The target is the DUF1918 domain-containing protein from Natronomonas, possibly shown here as a single domain of a longer chain, and the binder is an antibody Fv.

Target sequence: MFEAFERGDRVEISYLSDRSGGEVSRTGTVLQVPESEGKRGFFVQTDEDQLTGVMGGRVYSLSVGTDDGDRTVQRKTYLGDLEDVTAA

Starting binder, with H: for the heavy chain and L: for the light chain, each numbered sequentially from its first residue: VH: EVQLVESGGGLVQPGGSLRLSCAASGFTFSDYAMNWVRQAPGKGLEWVSYIKSDGSTIYYADSVKGRFTISRDNAKNSLYLQMNSLRAEDTAVYYCARSGGGKPVLVKIRAFGYWGQGTLVTVSS VL: DIVMTQSPLSLPVTPGEPASISCRSSQSLVDEFLFSRLDWYLQKPGQSPQLLIYLASYRFSGVPDRFSGSGSGTDFTLKISRVEAEDVGVYYCMQSLEGYTFGQGTRLEIK

The predicted pose of the binder on its target:
């Protein structure tokens, strides 16, 4: 039984890749846990230095840019459906 | 210490013009979007206009489009509002406000964290 | 256009008691990254507005922890756990998802 993940936690994300049809696994650190309307998401910086979003049972690649001097997420690109998020 | 100081308010007749200024200090002005927000006497707050940090993106409330022009001079740390074709309903205290600077990383903060004291514009015959 | 509706419009409170202010939007304020774009301001008598809460629940720097924000989507609440005399003023919610729209304000008074 795993606790809810928080900023700073190490996690392993497993998803079914839309492009390859195979299972992909990535390990990283939780940077943010946005939550609205009872739905939770995670922004994760993977060990491969990729920013990844987990939201609504889906996994996304997140692109970052500068907006008014702030470094912000500009776009999300669907990678596949979430299989599991576990402690690493 | 973030400071915003508005000036240029006064009494003007309908159809007239005024130019408001906002002098900024205590932060890197060119890093932040700026806004004008107004408050008619005894009434609530109404957003008026937005300008991006580099001036490249500008928005207006429908009530002021075509009559008001927002601008900034980043070298002078100054924000401006040119108000033309003024109407009685433009009577208000005008505030300049800075957005940004929140805590969640990778999230744009659009809330107005810092406000000036305001300058009164009265449009009356 | 997003319409913001506050209730109550007038809120008399006894010092030391809790207060609760409601804000409702005509459409969801949840952005594509699951943040609710709702902010709260206080305007004390004779002063400029000041930011209290942003993104529904994040307390701005220097704001006492007796202030808290909750809710998501279309229904939001600002709570003051124990009202103090200095909390008197008008409270505004504001949506910042599409442009900027303030609620009509809630006047908090000591009775």
């Amino acid at each position: 039984m795993f606790e809810a993940f928080e900023r700073g936690d190490r996690v392993e994300i497993s998803y079914l890749s839309d492009r390859s049809g195979g299972e992909v696994s990535r390990t990283g650190t939780v940077l943010q846990v946005p939550e609205s309307e009872g739905k939770r998401g995670f922004f994760v910086q993977t060990d491969e230095d990729q920013l990844t979003g987990v939201m609504g049972g889906r996994v996304y690649s997140l692109s970052v840019g500068t907006d008014d001097g702030d470094r912000t997420v500009q776009r999300k690109t669907y990678l596949g459906d979430l299989e599991d998020v576990t402690a690493a | 210490e973030v400071q915003l100081v508005e000036s240029g308010g006064g009494l003007v007749q309908p159809g007239g013009s005024l130019r408001l200024s906002c002098a900024a200090s205590g932060f890197t002005f060119s890093d932040y979007a700026m806004n004008w927000v107004r408050q008619a006497p005894g009434k609530g707050l109404e957003w008026v206009s937005y300008i991006k940090s580099d001036g490249s993106t500008i928005y207006y409330a429908d009530s002021v489009k075509g009559r008001f022009t927002i601008s900034r001079d980043n070298a002078k740390n100054s924000l401006y509002l040119q108000m033309n074709s003024l109407r009685a309903e433009d009577t208000a205290v005008y505030y300049c406000a800075r957005s940004g600077g929140g805590k969640p990383v990778l999230v744009k903060i659009r809330a107005f964290g810092y406000w000036g004291q305001g300058t009164l514009v009265t449009v009356s015959s | 256009d997003i319409v913001m509706t506050q209730s109550p419009l007038s809120l008399p409170v006894t010092p030391g008691e809790p207060a609760s202010i409601s804000c409702r939007s005509s459409q969801s304020l949840v952005d594509e990254f699951l943040f609710s774009r709702l902010d709260w301001y206080l305007q004390k008598p004779g002063q400029s507005p000041q930011l209290l809460i942003y993104l529904a629940s994040y307390r701005f720097s220097g704001v006492p922890d007796r202030f808290s924000g909750s809710g998501s989507g279309t229904d939001f609440t600002l709570k003051i756990s124990r009202v103090e005399a200095e909390d008197v003023g008008v409270y505004y919610c504001m949506q910042s998802l599409e442009g900027y729209t303030f609620g009509q304000g809630t006047r908090l008074e000591i009775k």

Everything below, structures and rankings alike, is the output of a structure prediction model; none of it was measured in a lab.

The first round takes L: leucine 34 to glycine, in the first light-chain loop (CDR-L1), and the design ranks far worse. In the starting model, L:Leu34 rests against the target's Pro34, Arg40 and Met55, while its backbone hydrogen-bonds to the target's Ser36. With L:Gly34 the model no longer settles on a trustworthy placement, so there are no new contacts to read. The likely reason is size: glycine has no side chain to fill the space beside those residues. The starting design remains the current lead.

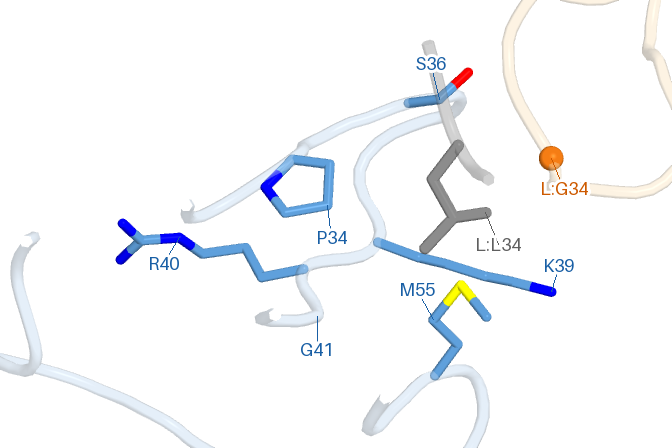
L: leucine 34 to glycine, old side chain in gray and new residue in orange, with the target's Pro34, Ser36, Arg40 and Met55 among the residues in blue. The close-ups each come from a single predicted structure, whose polar contacts are dashed; the text goes by what most predictions agree on, which may be fewer bonds.

Now H: leucine 106 to tryptophan, in the long third heavy-chain loop (CDR-H3). This ranks about the same as the current lead. H:Leu106 sits against the target's Phe43, Leu51 and Val64, and its backbone pairs with the backbone of Val73. H:Trp106 keeps all of that and also touches the target's Leu31. Both side chains are large and hydrophobic, which probably explains why a greasy patch accepts either one. The extra contact brings no predicted gain, and the lead stays as it was.

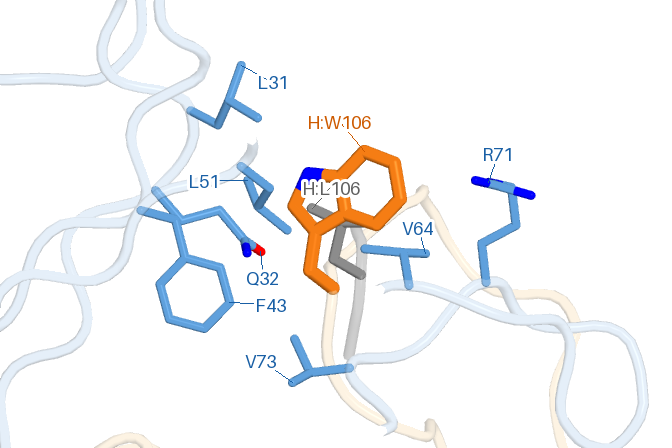
H: leucine 106 to tryptophan, shown with the target's Leu31, Phe43, Leu51, Val64 and Val73.

Back at the CDR-L1 position from the first round, the change is L: leucine 34 to valine, and it ranks better than the current lead. L:Val34 still reaches the target's Pro34, Arg40 and Met55, adds contacts with Glu35, Lys39 and Gly41, and keeps its backbone hydrogen bond to Ser36. Elsewhere there is some trading: H:Ser53 loses its hydrogen bonds to the target's Asp68, while H:Leu106 picks up a backbone hydrogen bond to Gln32. A plausible reading is that a compact hydrophobic side chain fits this spot slightly more snugly than leucine does. The design with L:Val34 becomes the current lead.

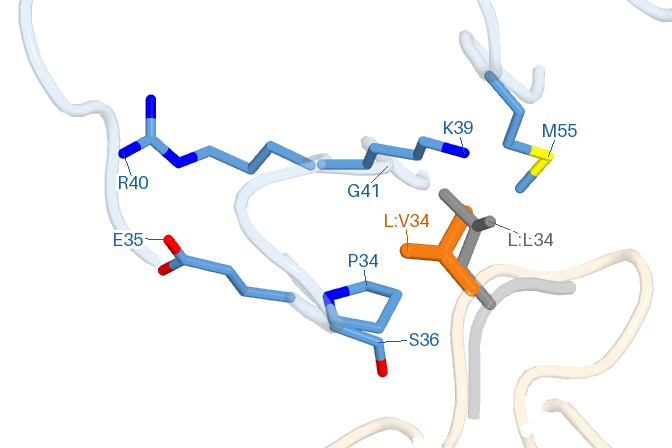
L: leucine 34 to valine, with the target's Pro34, Glu35, Ser36, Lys39, Arg40, Gly41 and Met55.

In CDR-H3, H: valine 105 to threonine ranks worse. H:Val105 makes only marginal contact with the target's Gln32, Arg71 and Thr72. H:Thr105 actually sits more firmly against Gln32, and L:Val34 gains a contact with Ser36, whereas H:Lys108 no longer lies against Asp67. The local picture looks no poorer than before, so the contacts don't really account for the drop. The current lead keeps its valine.

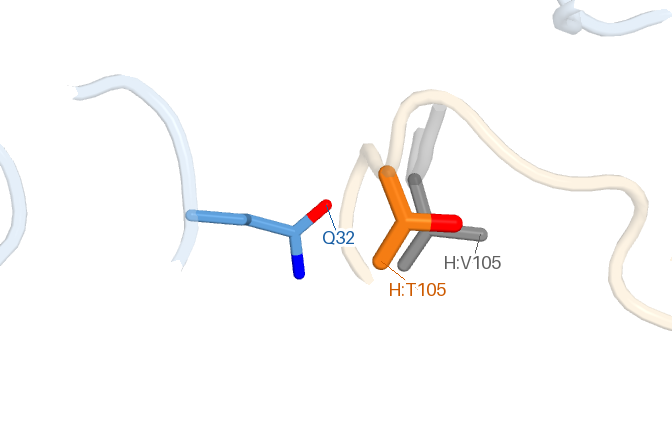
H: valine 105 to threonine, beside the target's Gln32.

L: valine 30 to asparagine is another CDR-L1 change, and the result ranks far worse. In the lead, L:Val30 lies against the target's Ser36 and Glu37. Once asparagine replaces it, the model can't place the binder with any confidence, so whatever L:Asn30 might touch is unknown. One inference is that a polar amide is a poor substitute for a small hydrophobic side chain here. The change is not carried forward.

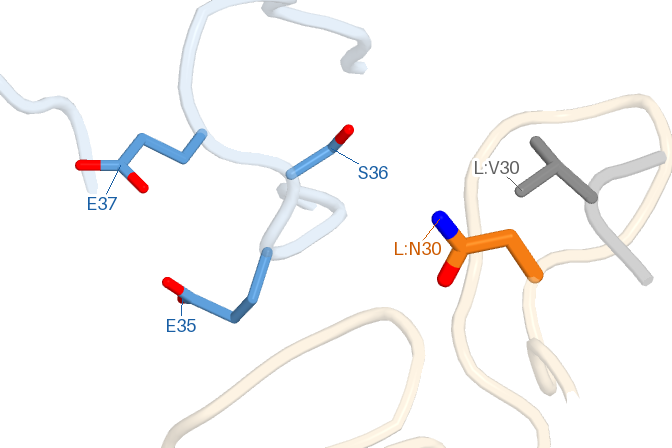
L: valine 30 to asparagine, with the target's Glu35, Ser36 and Glu37.

Two positions earlier in the same loop, L: serine 28 to proline also ranks far worse. L:Ser28 hydrogen-bonds to the target's Glu37. L:Pro28 still touches Glu37, but only by packing, since its side chain has no hydroxyl with which to hydrogen-bond. That lost polar contact is the simplest explanation, though it may not cover the whole drop. On the heavy chain, H:Ser53 regains its hydrogen bonds to Asp68 and H:Lys52 forms a salt bridge there, while H:Leu106 loses its contact with Leu31 and its hydrogen bond to Gln32. The lead is unchanged.

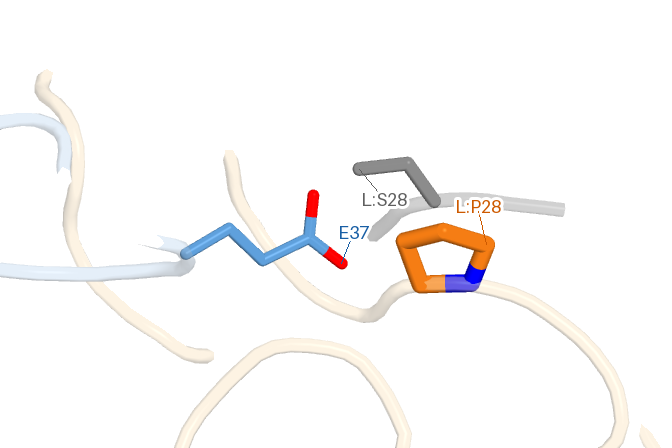
L: serine 28 to proline, next to the target's Glu37.

The round at H: lysine 108, changed to tryptophan in CDR-H3, ranks worse. H:Lys108 forms salt bridges with the target's Asp67 and Asp68 and lies along Asp67. H:Trp108 has no positive charge; it leaves both aspartates and leans on Thr72 instead. Losing the charge pairing is the probable cost. H:Ser53 does recover its hydrogen bonds to Asp68, but on the light chain L:Glu32 and L:Phe33 lose contacts with Lys76. The current lead holds on to its lysine.

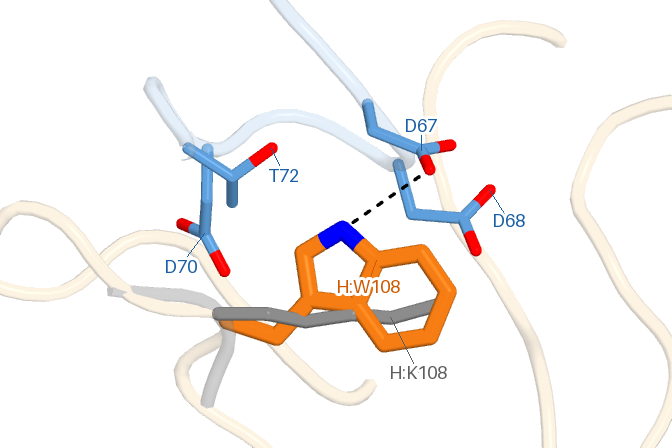
H: lysine 108 to tryptophan, with the target's Asp67, Asp68, Asp70 and Thr72.

L: phenylalanine 35 to serine, again in CDR-L1, ranks far worse. The phenylalanine covers the target's Gln32, Pro34 and Phe43. With serine in its place, the predicted complex loses any dependable arrangement. Serine is small and polar, so it presumably can't replace the broad aromatic surface that rests on that proline and phenylalanine. The lead remains as it was.

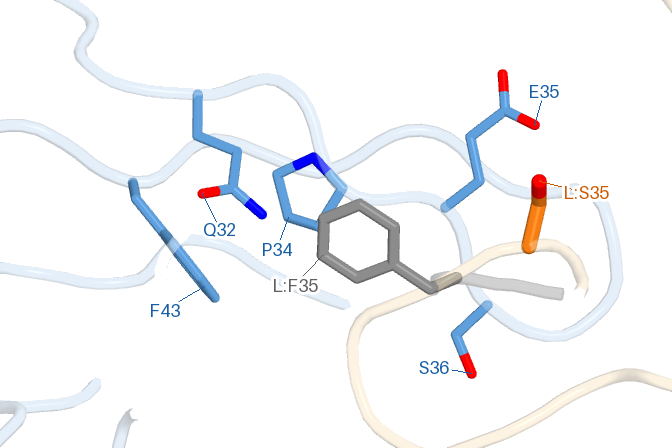
L: phenylalanine 35 to serine, with the target's Gln32, Pro34, Glu35, Ser36 and Phe43.

Near the start of CDR-H3, H: glycine 100 to leucine ranks about the same. H:Gly100 only grazes the target's Asp70, and H:Leu100 does no more than that, despite being much larger. Nor does any other contact shift. A hydrophobic side chain has little to offer an aspartate, which fits the flat result. With no gain to bank, the lead stays put.

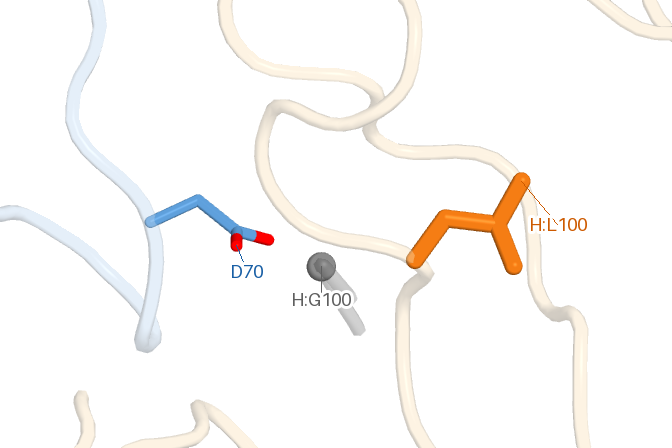
H: glycine 100 to leucine, near the target's Asp70.

L: phenylalanine 33 to tyrosine, in CDR-L1, ranks better. The old and new rings touch the same target residues: Phe43, Met55, Val73 and Lys76. The only listed difference is elsewhere, where H:Lys108 stops packing on Asp67 while keeping its salt bridges. Tyrosine preserves the aromatic ring and adds a hydroxyl, but no new hydrogen bond is seen, so the contacts don't explain the improvement. What they do show is that the ring's role is kept. The design now carrying L:Tyr33 and L:Val34 is the current lead.

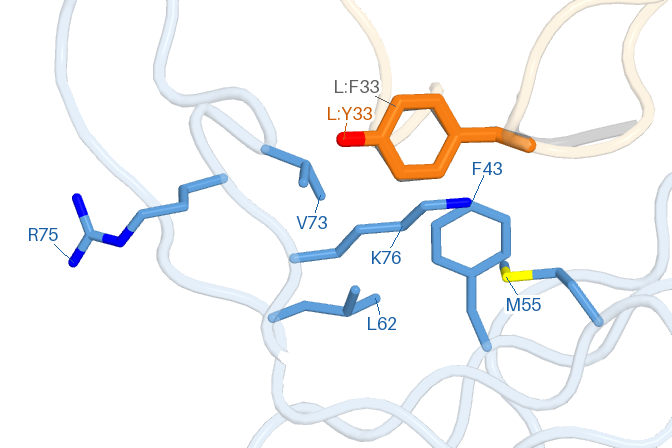
L: phenylalanine 33 to tyrosine, with the target's Phe43, Met55, Leu62, Val73, Arg75 and Lys76.

Over to the first heavy-chain loop, CDR-H1, where H: tyrosine 32 to lysine ranks better too. H:Tyr32 comes only loosely near the target's Asp68 and Asp70. H:Lys32 forms a salt bridge with Asp70, and opposite charges are a natural match in this acidic stretch. Around it, H:Asp31 now packs on Gly69, H:Lys52 adds a salt bridge with Asp68, and H:Ser53 packs on Asp68. The price is a hydrogen bond from H:Tyr50 to Asp68 and a contact between H:Val107 and Phe43. H:Lys32 joins the two light-chain changes in the current lead.

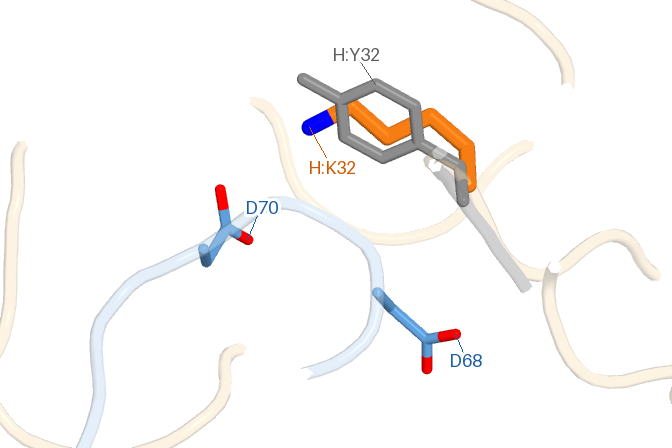
H: tyrosine 32 to lysine, with the target's Asp68 and Asp70.

L: glycine 99 to leucine, in the third light-chain loop (CDR-L3), ranks about the same. Neither residue makes a lasting contact with the target, and no contact changes elsewhere. The position seems to lie too far from the target for a bigger side chain to matter. The change is set aside.

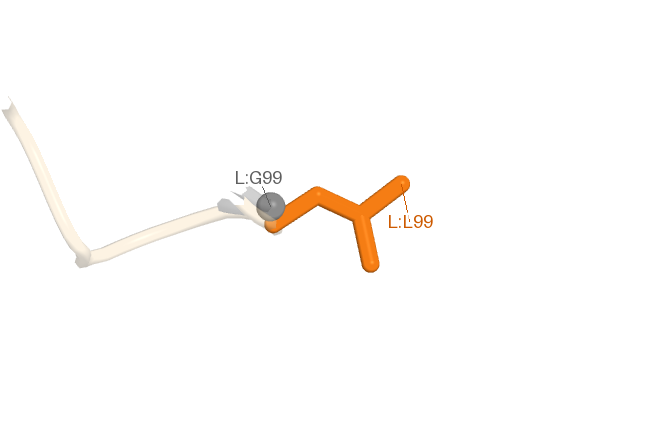
L: glycine 99 to leucine, with no target residue close enough to be drawn.

In the second heavy-chain loop, CDR-H2, H: serine 53 to tyrosine ranks worse. H:Ser53 hydrogen-bonds to the target's Asp68 through both its backbone and its side chain, and packs on it as well. H:Tyr53 packs on Asp67 and Asp68 but has neither hydrogen bond, and H:Lys52 gives up its salt bridge with Asp68. The bulk of the tyrosine may well be what disturbs this small, polar arrangement. The lead retains serine.

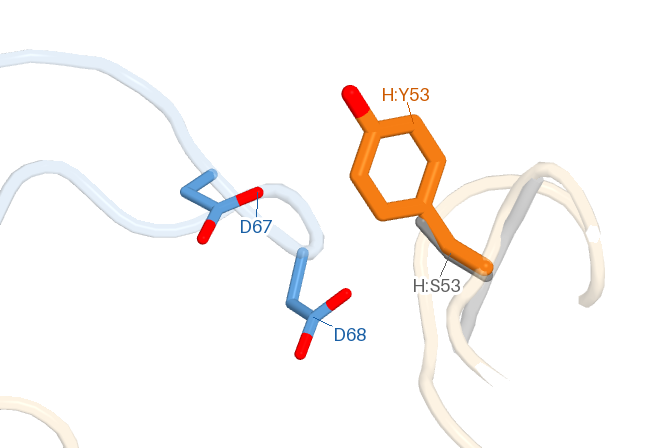
H: serine 53 to tyrosine, with the target's Asp67 and Asp68.

H: alanine 33 to aspartate, in CDR-H1, ranks worse. H:Ala33 is only just within reach of the target's Asp68, and H:Asp33 has no steady contact at all. The larger effects are around it: H:Lys52 loses its salt bridges with both Asp67 and Asp68, and H:Ser53 loses its backbone hydrogen bond to Asp68. A negative charge set near the target's own aspartates is probably unwelcome. The current lead is not replaced.

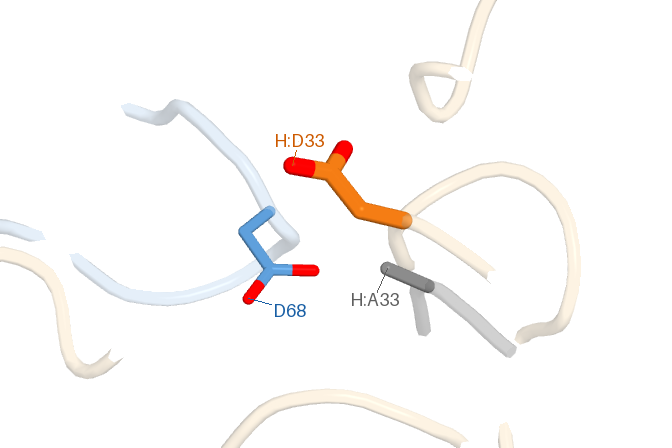
H: alanine 33 to aspartate, close to the target's Asp68.

H: serine 53 comes up again, this time changed to histidine, and again the design ranks worse. H:His53 makes only slight contact with the target's Asp68, without the serine's hydrogen bonds. H:Lys52 loses both of its salt bridges. Some compensation appears, with H:Lys32 hydrogen-bonding to the backbone of Asp68 and the backbone of H:Ala33 hydrogen-bonding to Asp68, but evidently not enough. As with tyrosine, a larger ring seems to fit less well than the small hydroxyl side chain. Serine stays in the lead.

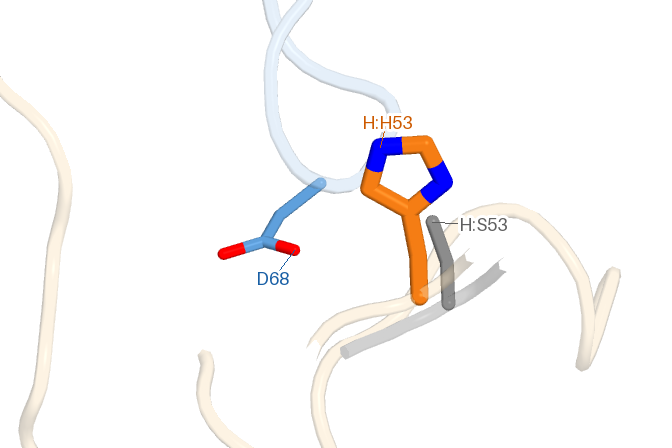
H: serine 53 to histidine, beside the target's Asp68.

Next is H: lysine 108 to glutamate, a reversal of charge in CDR-H3, and it ranks worse. In the lead this lysine forms salt bridges with the target's Asp67 and Asp68. H:Glu108 puts a negative charge close to Asp68, so repulsion likely replaces attraction. H:Lys52 also loses its salt bridge with Asp68, and on the light chain L:Tyr58 loses a hydrogen bond to Gln32. The lead goes forward with H:Lys108 intact.

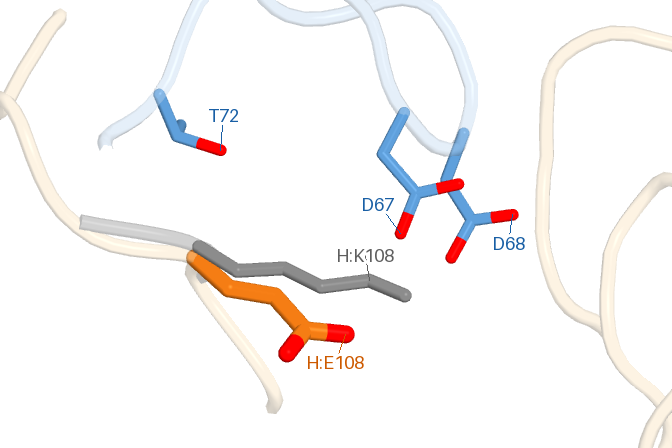
H: lysine 108 to glutamate, with the target's Asp67, Asp68 and Thr72.

H: valine 105 to threonine is tried once more, now on a lead that also carries L:Tyr33 and H:Lys32. Here it ranks about the same. Both residues make the same faint contact with the target's Gln32, Arg71 and Thr72; the one listed loss is the backbone hydrogen bond from H:Leu106 to Gln32. The same change ranked worse on the earlier lead, and the contacts don't say why the two results differ. Valine stays.

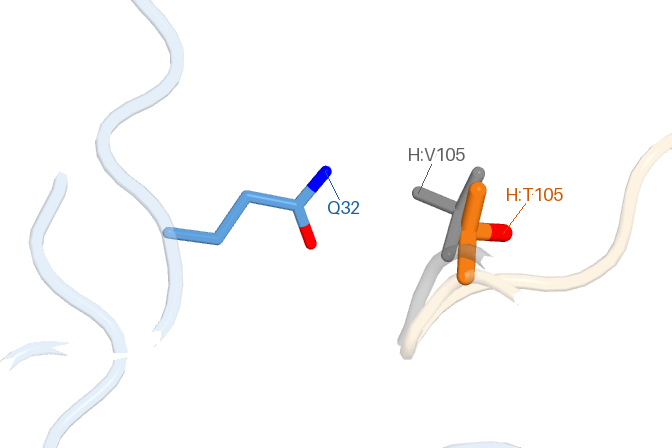
H: valine 105 to threonine on the later lead, beside the target's Gln32.

Finally, L: tyrosine 33 to aspartate, in CDR-L1, ranks far worse. L:Tyr33 lies against the target's Phe43, Met55, Val73 and Lys76. With L:Asp33 the model finds no reliable pose. A short, charged side chain is a poor stand-in for an aromatic ring on a largely hydrophobic surface, which is the likeliest reason. The current lead survives unchanged.

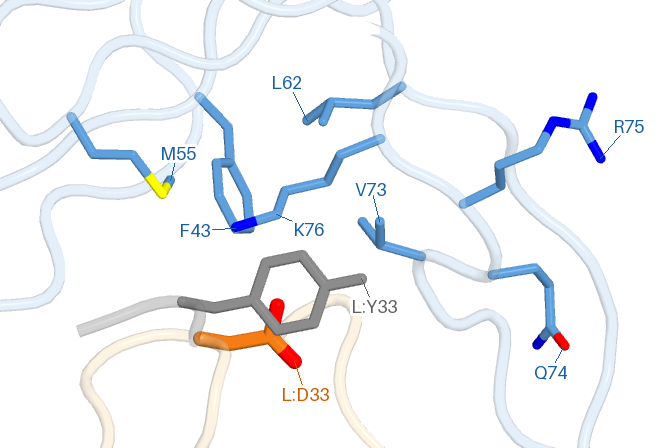
L: tyrosine 33 to aspartate, with the target's Phe43, Met55, Leu62, Val73, Gln74, Arg75 and Lys76.

The best design overall is therefore the one with L:Val34, L:Tyr33 and H:Lys32, which ranks far better than the starting design in these predictions: VH: EVQLVESGGGLVQPGGSLRLSCAASGFTFSDKAMNWVRQAPGKGLEWVSYIKSDGSTIYYADSVKGRFTISRDNAKNSLYLQMNSLRAEDTAVYYCARSGGGKPVLVKIRAFGYWGQGTLVTVSS VL: DIVMTQSPLSLPVTPGEPASISCRSSQSLVDEYVFSRLDWYLQKPGQSPQLLIYLASYRFSGVPDRFSGSGSGTDFTLKISRVEAEDVGVYYCMQSLEGYTFGQGTRLEIK

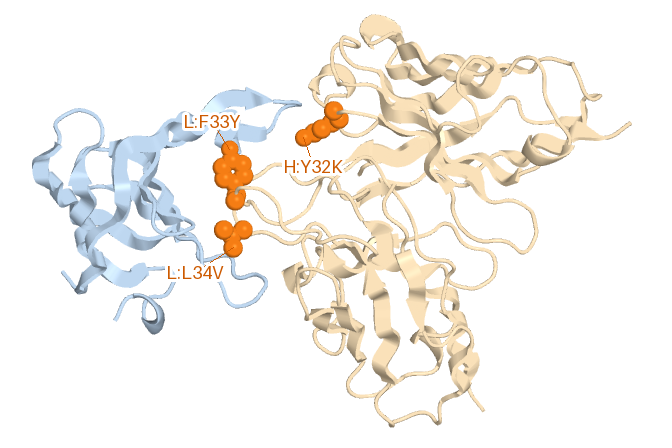
The whole final complex, target in pale blue and binder in pale orange, with the side chains that differ from the start as orange spheres.

So what does this target want from a binder? The predictions favor two different kinds of chemistry, one from each side of the antibody.

The light chain supplies a mostly hydrophobic grip through CDR-L1. Position L:33 wants an aromatic ring over the target's Phe43, Met55 and Val73: tyrosine ranks above phenylalanine, for reasons the contacts leave open, and aspartate fails badly. L:34 wants a compact hydrophobic side chain, with valine ahead of leucine and glycine far behind. Keep L:Phe35 and L:Val30, since the one polar replacement tried at each is very costly. L:Ser28 is also worth keeping for its hydrogen bond to Glu37, though only proline was tested against it.

The heavy chain answers the acidic run of Asp67, Asp68 and Asp70. Lysine suits H:32 and H:108, and H:Lys52 belongs to the same charge network, although it was never changed itself. H:53 favors a small serine that can hydrogen-bond to Asp68; tyrosine and histidine both rank worse. Avoid adding negative charge here, as aspartate at H:33 and glutamate at H:108 both lose ground.

Higher in CDR-H3, H:106 needs a large hydrophobic side chain, and leucine and tryptophan do about equally well. H:100 and L:99 have little influence, at least when glycine becomes leucine. H:105 is best left as valine: threonine never helps, but how much it hurts depends on the rest of the design.